The target is a fungal cyclin-dependent kinase regulatory subunit. The site on it combines charged residues from helices and strands with loops rich in serine, glutamine and tyrosine. The binder is an antibody Fv, numbered sequentially along each chain.

Target sequence: MSNSDQRAEDIAAHREEIYYSSRYSDDENEYRHVTLPKQIARWVPEGRLMSEEEWRDLGVQQSAGWEHYMIHAPEPHILLFRREKDYQLKYPNGKPKQSTSSTTTATKAGAVGGLAG

Starting heavy and light chains: VH: QVQLVQSGAEVKKPGASVKVSCKASGYIFINHIMHWVRQAPGQGLEWMGRIFANDEWTKYAPRLQDRVTMTRDTSTSTVYMELSSLRSEDTAVYYCARENDYVPLDYWGQGTTVTVSS VL: DVVMTQSPLSLPVTLGQPASISCKSSQSLLYVDFEIDLHWFQQRPGQSPRRLIYKVSNRDSGVPDRFSGSGSGTDFTLKISRVEAEDVGVYYCMQSQHFPPTFGQGTRLEIK

All structures and effects on binding described here come from computational prediction, not from laboratory measurement. Each design is compared with its parent, the best design up to that point.

## Design 1: heavy Asp55Glu

Heavy Asp55, in CDR-H2, forms a salt bridge with target Arg15. For Asp55Glu, predicted binding is far lower, and the parent stays. The variant cannot be placed reliably, so contacts offer no explanation. Since the charge is unchanged, the extra length is the likely problem.

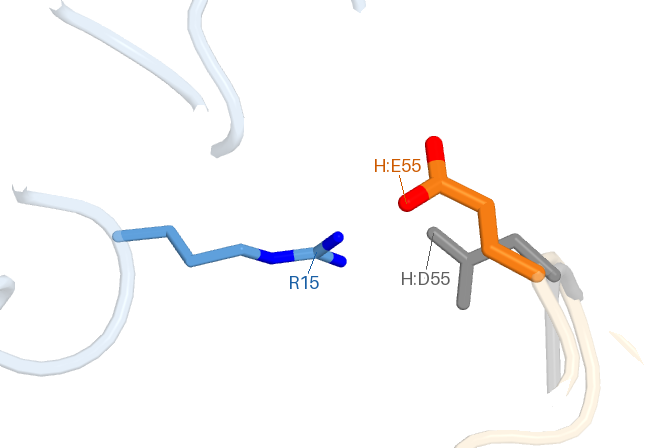
Heavy Asp55Glu overlaid on the parent's pose near target Arg15, with the old side chain gray, the new one orange and the target residue blue. Only one of the repeated predictions is pictured each time, with dashes for its possible hydrogen bonds; a bond that most other predictions lack is treated as absent in the text.

## Design 2: heavy Asp101His

Heavy Asp101, in CDR-H3, forms salt bridges with target Arg32 and Arg83 and hydrogen bonds with Ser63 and Trp66. Asp101His is classed as strongly affinity-reducing in the prediction and is dropped. No dependable pose emerges. A bulkier, mostly neutral ring probably cannot replace a carboxylate beside these arginines.

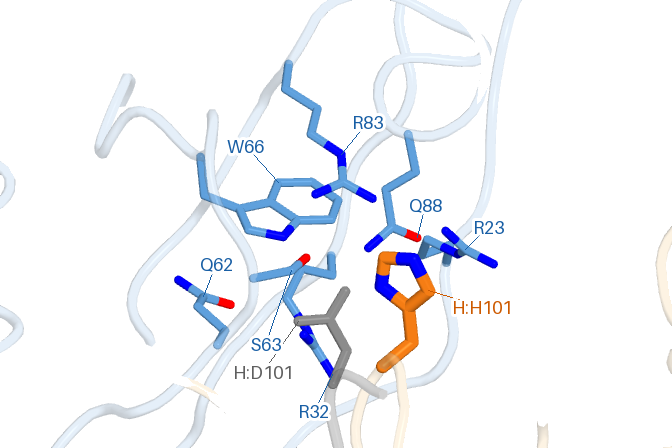
Heavy Asp101His overlaid on the parent's pose, with target Arg32, Ser63, Trp66 and Arg83.

## Design 3: heavy Asn31Tyr

Heavy Asn31, in CDR-H1, rests against target Arg56. In the model, Asn31Tyr appears to boost binding, and this design becomes the parent. The pose shifts, and tyrosine reaches target Ala64 and Thr103 as well as Arg56. Its broad ring plausibly covers surface that asparagine leaves open.

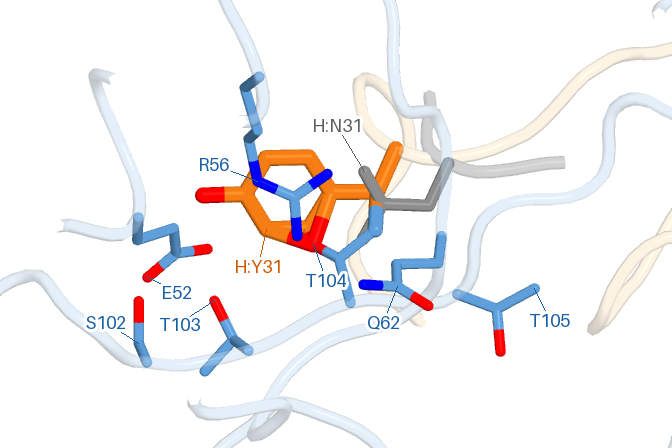
Heavy Asn31Tyr with target Glu52, Arg56 and Thr103.

## Design 4: heavy Asp101Ser

Heavy Asp101 now pairs with target Arg23, Arg32 and Arg83 and hydrogen bonds to Ser63. When Asp101Ser is introduced, predicted binding declines sharply, so the parent stays. The variant has no trustworthy pose. Serine can hydrogen bond, but it presumably leaves the arginine cluster without a countercharge.

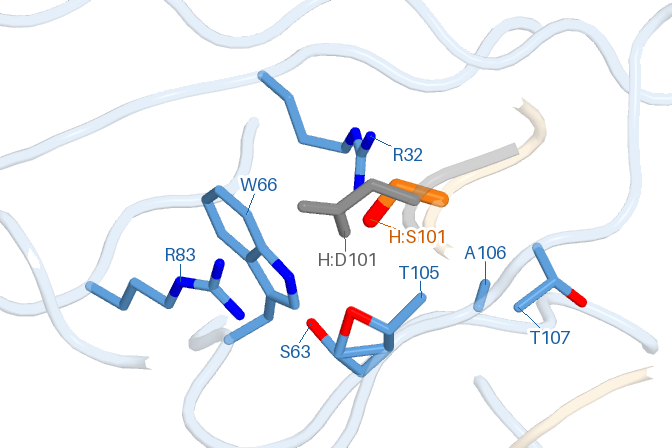
Heavy Asp101Ser overlaid on the parent's pose, with target Arg32, Ser63 and Arg83.

## Design 5: light Tyr31Lys

Light Tyr31, in CDR-L1, only grazes target Leu115. With Tyr31Lys, the binder is predicted to hold the target about as firmly, and the parent is kept. The pose shifts and lysine finds no consistent partner, suggesting that this position contributes little.

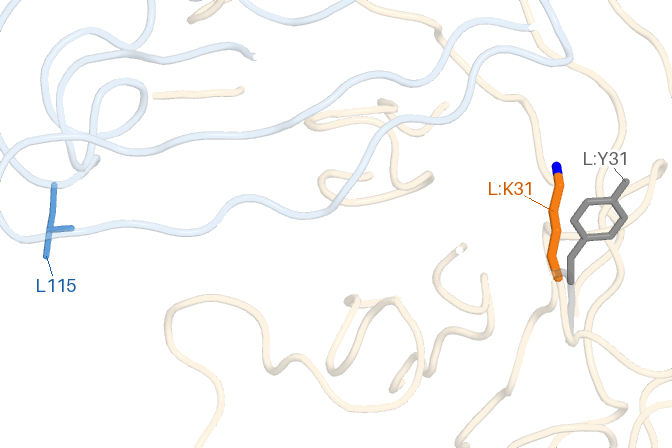
Light Tyr31Lys with target Leu115.

## Design 6: heavy Tyr31Phe/Asp55Asn

Heavy Tyr31 lies against target Arg56, Ala64 and Thr103, while heavy Asp55 pairs with target Arg15. The computed effect of Tyr31Phe/Asp55Asn on binding is a large reduction, and neither mutation is kept. The pose is uncertain. One mutation removes a hydroxyl and the other a charge, and their costs cannot be separated.

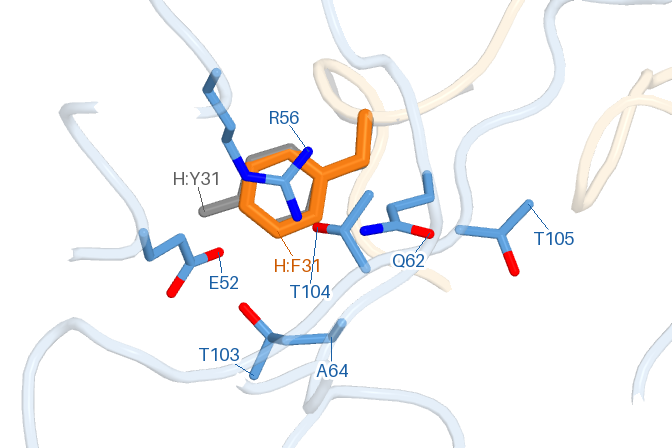
Heavy Tyr31Phe overlaid on the parent's pose, with target Glu52, Arg56, Ala64 and Thr103.

## Design 7: heavy Phe52Tyr/light Phe34Arg

Heavy Phe52, in CDR-H2, touches target Gln61, and light Phe34, in CDR-L1, touches target Tyr19. For heavy Phe52Tyr/light Phe34Arg, predicted binding is higher, and both mutations carry forward.

Each new side chain keeps its predecessor's partner in a shifted pose. Light Lys55 gains a hydrogen bond to target Ser22, but heavy Arg50 loses its salt bridge to target Glu16, and light Glu35 stops hydrogen bonding to target Tyr19. These contacts do not explain the gain, and neither mutation can be credited alone.

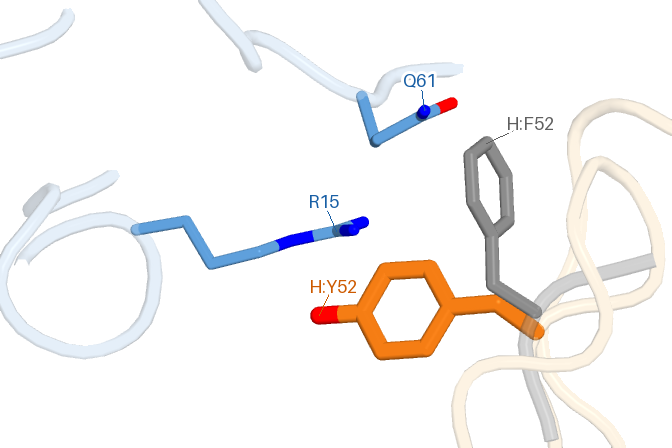
Heavy Phe52Tyr with target Arg15 and Gln61.

## Design 8: heavy Tyr31Arg/Asn100Leu

Heavy Tyr31 covers target Arg56, Ser63 and Ala64, and heavy Asn100, in CDR-H3, hydrogen bonds to target Gln88. Tyr31Arg/Asn100Leu is predicted to be affinity-reducing and is dropped.

The new arginine puts a like charge against target Arg56, and leucine touches Gln88 without the hydrogen bond. Either could account for the loss, which occurs even though light Glu35 gains hydrogen bonds to target Tyr19 and Ser22.

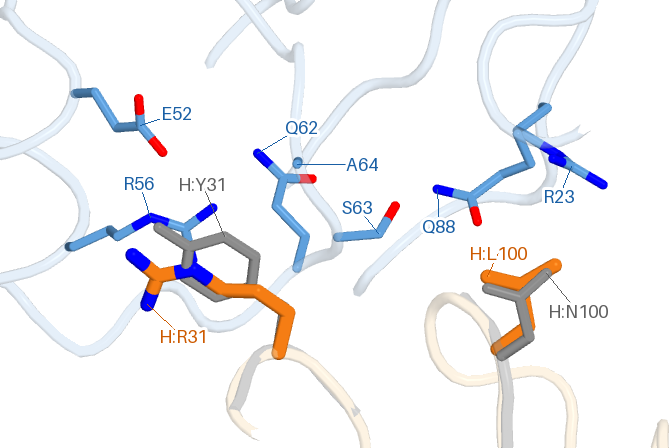
Heavy Tyr31Arg/Asn100Leu with target Arg56, Ser63, Ala64 and Gln88.

## Design 9: heavy Asp101Ser

In the current parent, heavy Asp101 still engages target Arg23, Arg32, Arg83 and Ser63. As modelled, Asp101Ser appears to compromise binding severely, and it is not kept. Again no reliable pose results, consistent with a need for negative charge here.

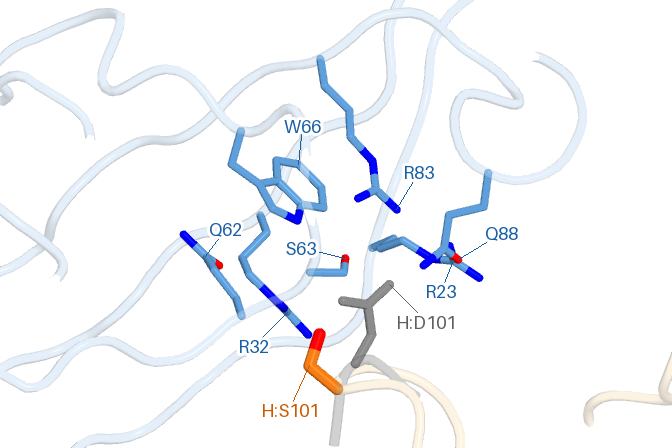
Heavy Asp101Ser overlaid on the parent's pose, with target Arg23, Arg32, Ser63 and Arg83.

## Design 10: heavy Tyr102Gly

Heavy Tyr102, in CDR-H3, sits against target Tyr20 and Gln61 and hydrogen bonds to the Gln61 backbone. When Tyr102Gly is introduced, predicted binding improves greatly, making this the new parent.

Glycine hardly reaches target Tyr20, but the pose shifts. Heavy His32 meets target Ser63, heavy Ile33 meets target Gln61, and heavy Arg50 regains target Glu16. The links from heavy Asp101 to target Arg23 and from light Lys55 to target Ser22 are lost. Removing the ring, or freeing the backbone, may let the neighboring loops seat better.

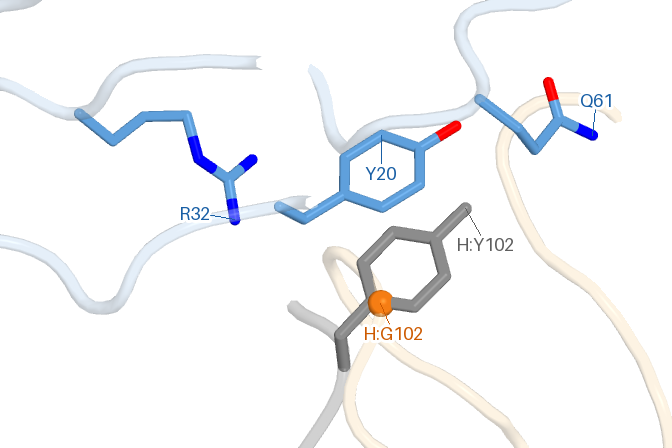
Heavy Tyr102Gly with target Tyr20, Arg32 and Gln61.

## Design 11: heavy Asp55Glu

Heavy Asp55 remains paired with target Arg15. With Asp55Glu, the binder is expected to hold the target less firmly, so aspartate stays. Glutamate keeps the salt bridge, but heavy Tyr31 loses a hydrogen bond to target Glu52, and heavy Arg50 parts from target Glu16. Accommodating the longer side chain may strain other contacts.

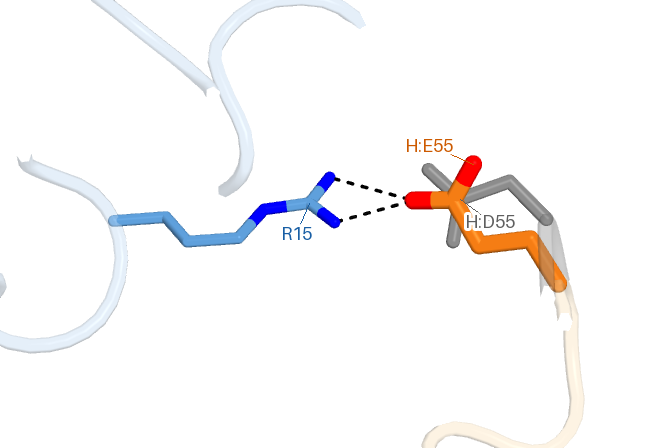
Heavy Asp55Glu with target Arg15.

## Design 12: light Arg34His

Light Arg34 leans on target Tyr19. The predicted effect of Arg34His on binding is roughly neutral, and the parent stays. Histidine makes the same contact, so a full positive charge seems unnecessary here.

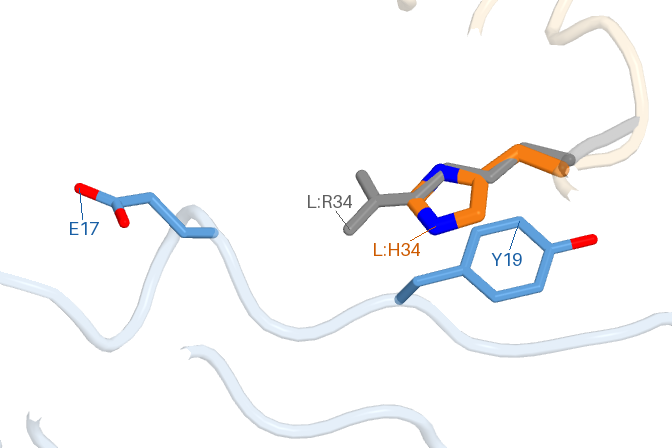
Light Arg34His with target Glu17 and Tyr19.

## Design 13: heavy Tyr31Ile

Heavy Tyr31 hydrogen bonds to target Glu52 and covers Arg56, Ser63 and Ala64. For Tyr31Ile, computed binding is lower, and tyrosine stays. Isoleucine preserves the packing but cannot bond to Glu52, and the heavy Ile30 backbone loses its hydrogen bond to target Gln61. In this pose, tyrosine's reach and polar tip probably add something that nonpolar bulk does not.

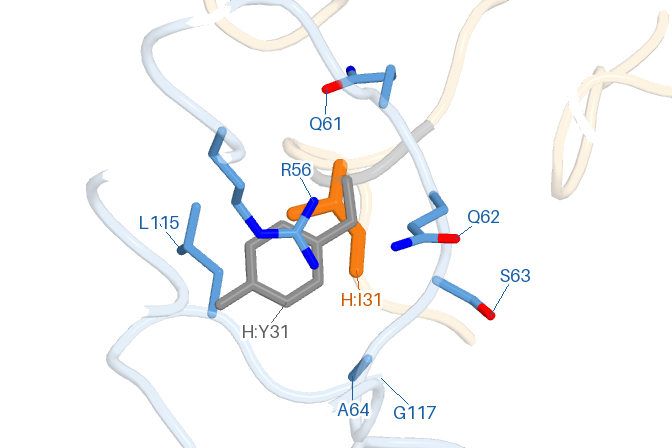
Heavy Tyr31Ile with target Arg56, Gln61, Ser63 and Ala64.

## Design 14: heavy Asn54Asp/light Arg34Ile

Heavy Asn54, in CDR-H2, just brushes target Arg15 and Gln61, while light Arg34 contacts target Tyr19. The prediction classes heavy Asn54Asp/light Arg34Ile as strongly affinity-reducing, and both are dropped.

Aspartate forms a salt bridge with Arg15, isoleucine still touches Tyr19, and heavy Asp101 gains a hydrogen bond to target Trp66. However, heavy Trp57 loses contact with target Arg15. The added acid might draw that arginine away, but the contacts hardly explain so large a loss, and neither mutation is tested alone.

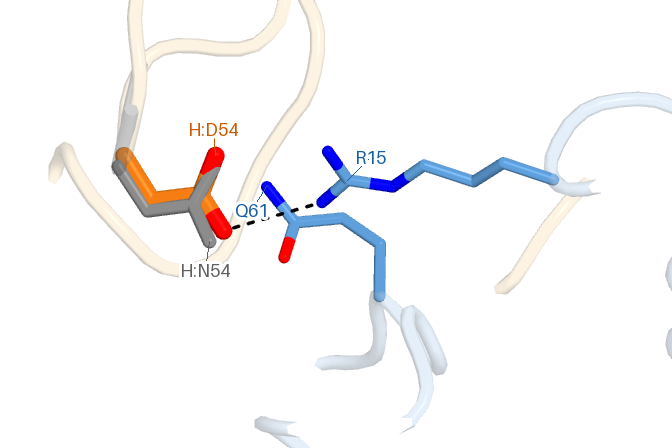
Heavy Asn54Asp with target Arg15 and Gln61.

## Design 15: light Glu35Trp

Light Glu35, in CDR-L1, hydrogen bonds to target Tyr19 and Ser22. In the model, Glu35Trp appears to compromise binding, and the parent stays. Tryptophan keeps the bond from its backbone to Tyr19 and lies against target Tyr19, Ser21 and His33, while heavy Lys59 loses its packing against target Glu16. The new surface apparently does not repay the lost side-chain hydrogen bonds.

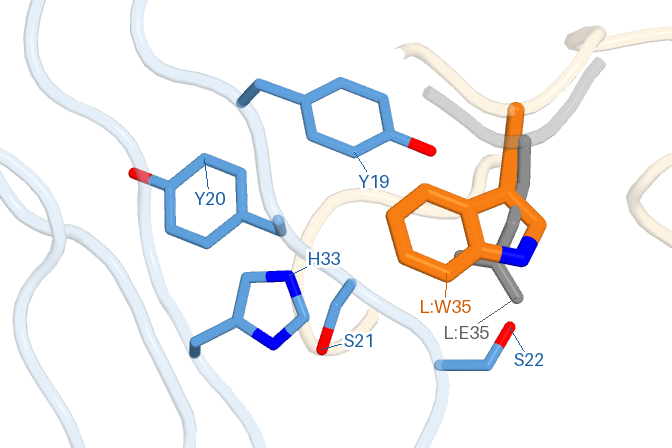
Light Glu35Trp with target Tyr19, Ser21, Ser22 and His33.

## Design 16: heavy Arg50Ser

Heavy Arg50, in CDR-H2, forms a salt bridge with target Glu16. When Arg50Ser is introduced, predicted binding declines, so arginine stays. Serine makes no lasting contact, and heavy Tyr27, Ile30 and Tyr31 lose hydrogen bonds to target Asn93, Gln61 and Glu52, respectively. New contacts from heavy Trp57 to target Gln61 and heavy Asp101 to target Trp66 seem not to compensate. The salt bridge may help keep the heavy chain aligned.

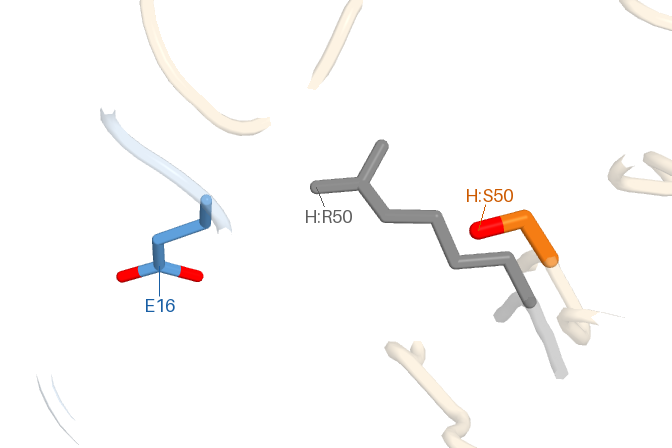
Heavy Arg50Ser with target Glu16.

## Design 17: light Glu35Thr

Light Glu35 bonds to target Tyr19 and to both the side chain and backbone of Ser22. With Glu35Thr, the binder is predicted to hold the target less firmly, and the parent stays. Threonine still bonds to Tyr19 but loses Ser22, probably because it is too short to span them. Heavy Asp101 gains contact with target Gln62, while heavy Lys59 no longer rests against target Glu16.

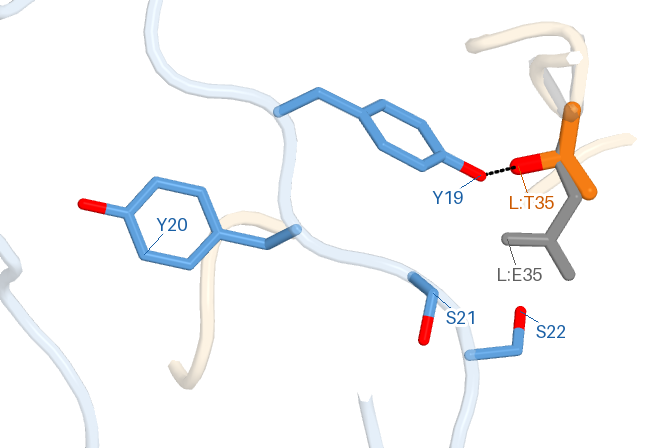
Light Glu35Thr with target Tyr19 and Ser22.

## The best design and what the target favors

Design 10 is the best overall, carrying heavy Asn31Tyr/Phe52Tyr/Tyr102Gly and light Phe34Arg. Its predicted binding is far better than the starting design's, and its interface is modelled with confidence.

Final heavy and light chains: VH: QVQLVQSGAEVKKPGASVKVSCKASGYIFIYHIMHWVRQAPGQGLEWMGRIYANDEWTKYAPRLQDRVTMTRDTSTSTVYMELSSLRSEDTAVYYCARENDGVPLDYWGQGTTVTVSS VL: DVVMTQSPLSLPVTLGQPASISCKSSQSLLYVDREIDLHWFQQRPGQSPRRLIYKVSNRDSGVPDRFSGSGSGTDFTLKISRVEAEDVGVYYCMQSQHFPPTFGQGTRLEIK

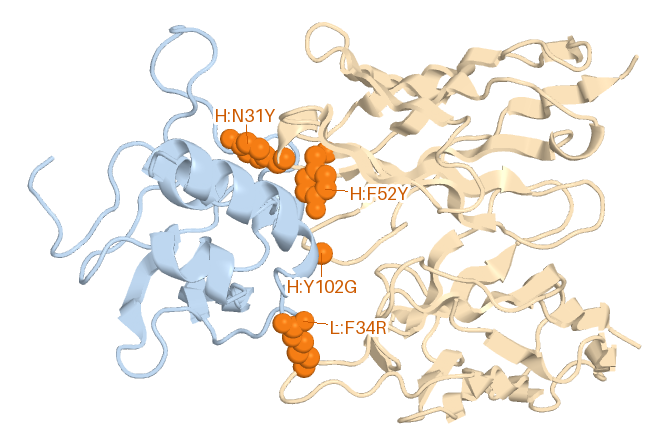
The whole final complex, with the target pale blue, the binder pale orange and the side chains that differ from the start as orange spheres.

The predictions favor matched charges of suitable length: aspartate at heavy 101 against target Arg32 and Ser63, aspartate at heavy 55 against target Arg15, and arginine at heavy 50 against target Glu16. They also favor tyrosine at heavy 31, covering target Arg56 and reaching Glu52, and glutamate at light 35, spanning target Tyr19 and Ser22. At heavy 102, glycine is much preferred to tyrosine, despite making less contact itself.

There is more latitude at light 31, which accepts tyrosine or lysine, and light 34, which accepts arginine or histidine. Tyrosine at heavy 52 is supported only as part of a pair.

The predictions argue against removing the charge at heavy 101 or 50, lengthening heavy 55, and trading the hydrogen bonds of heavy 31 or light 35 for nonpolar packing. Arginine at heavy 31 and an extra acid at heavy 54 also deserve caution, though each appears only alongside another mutation.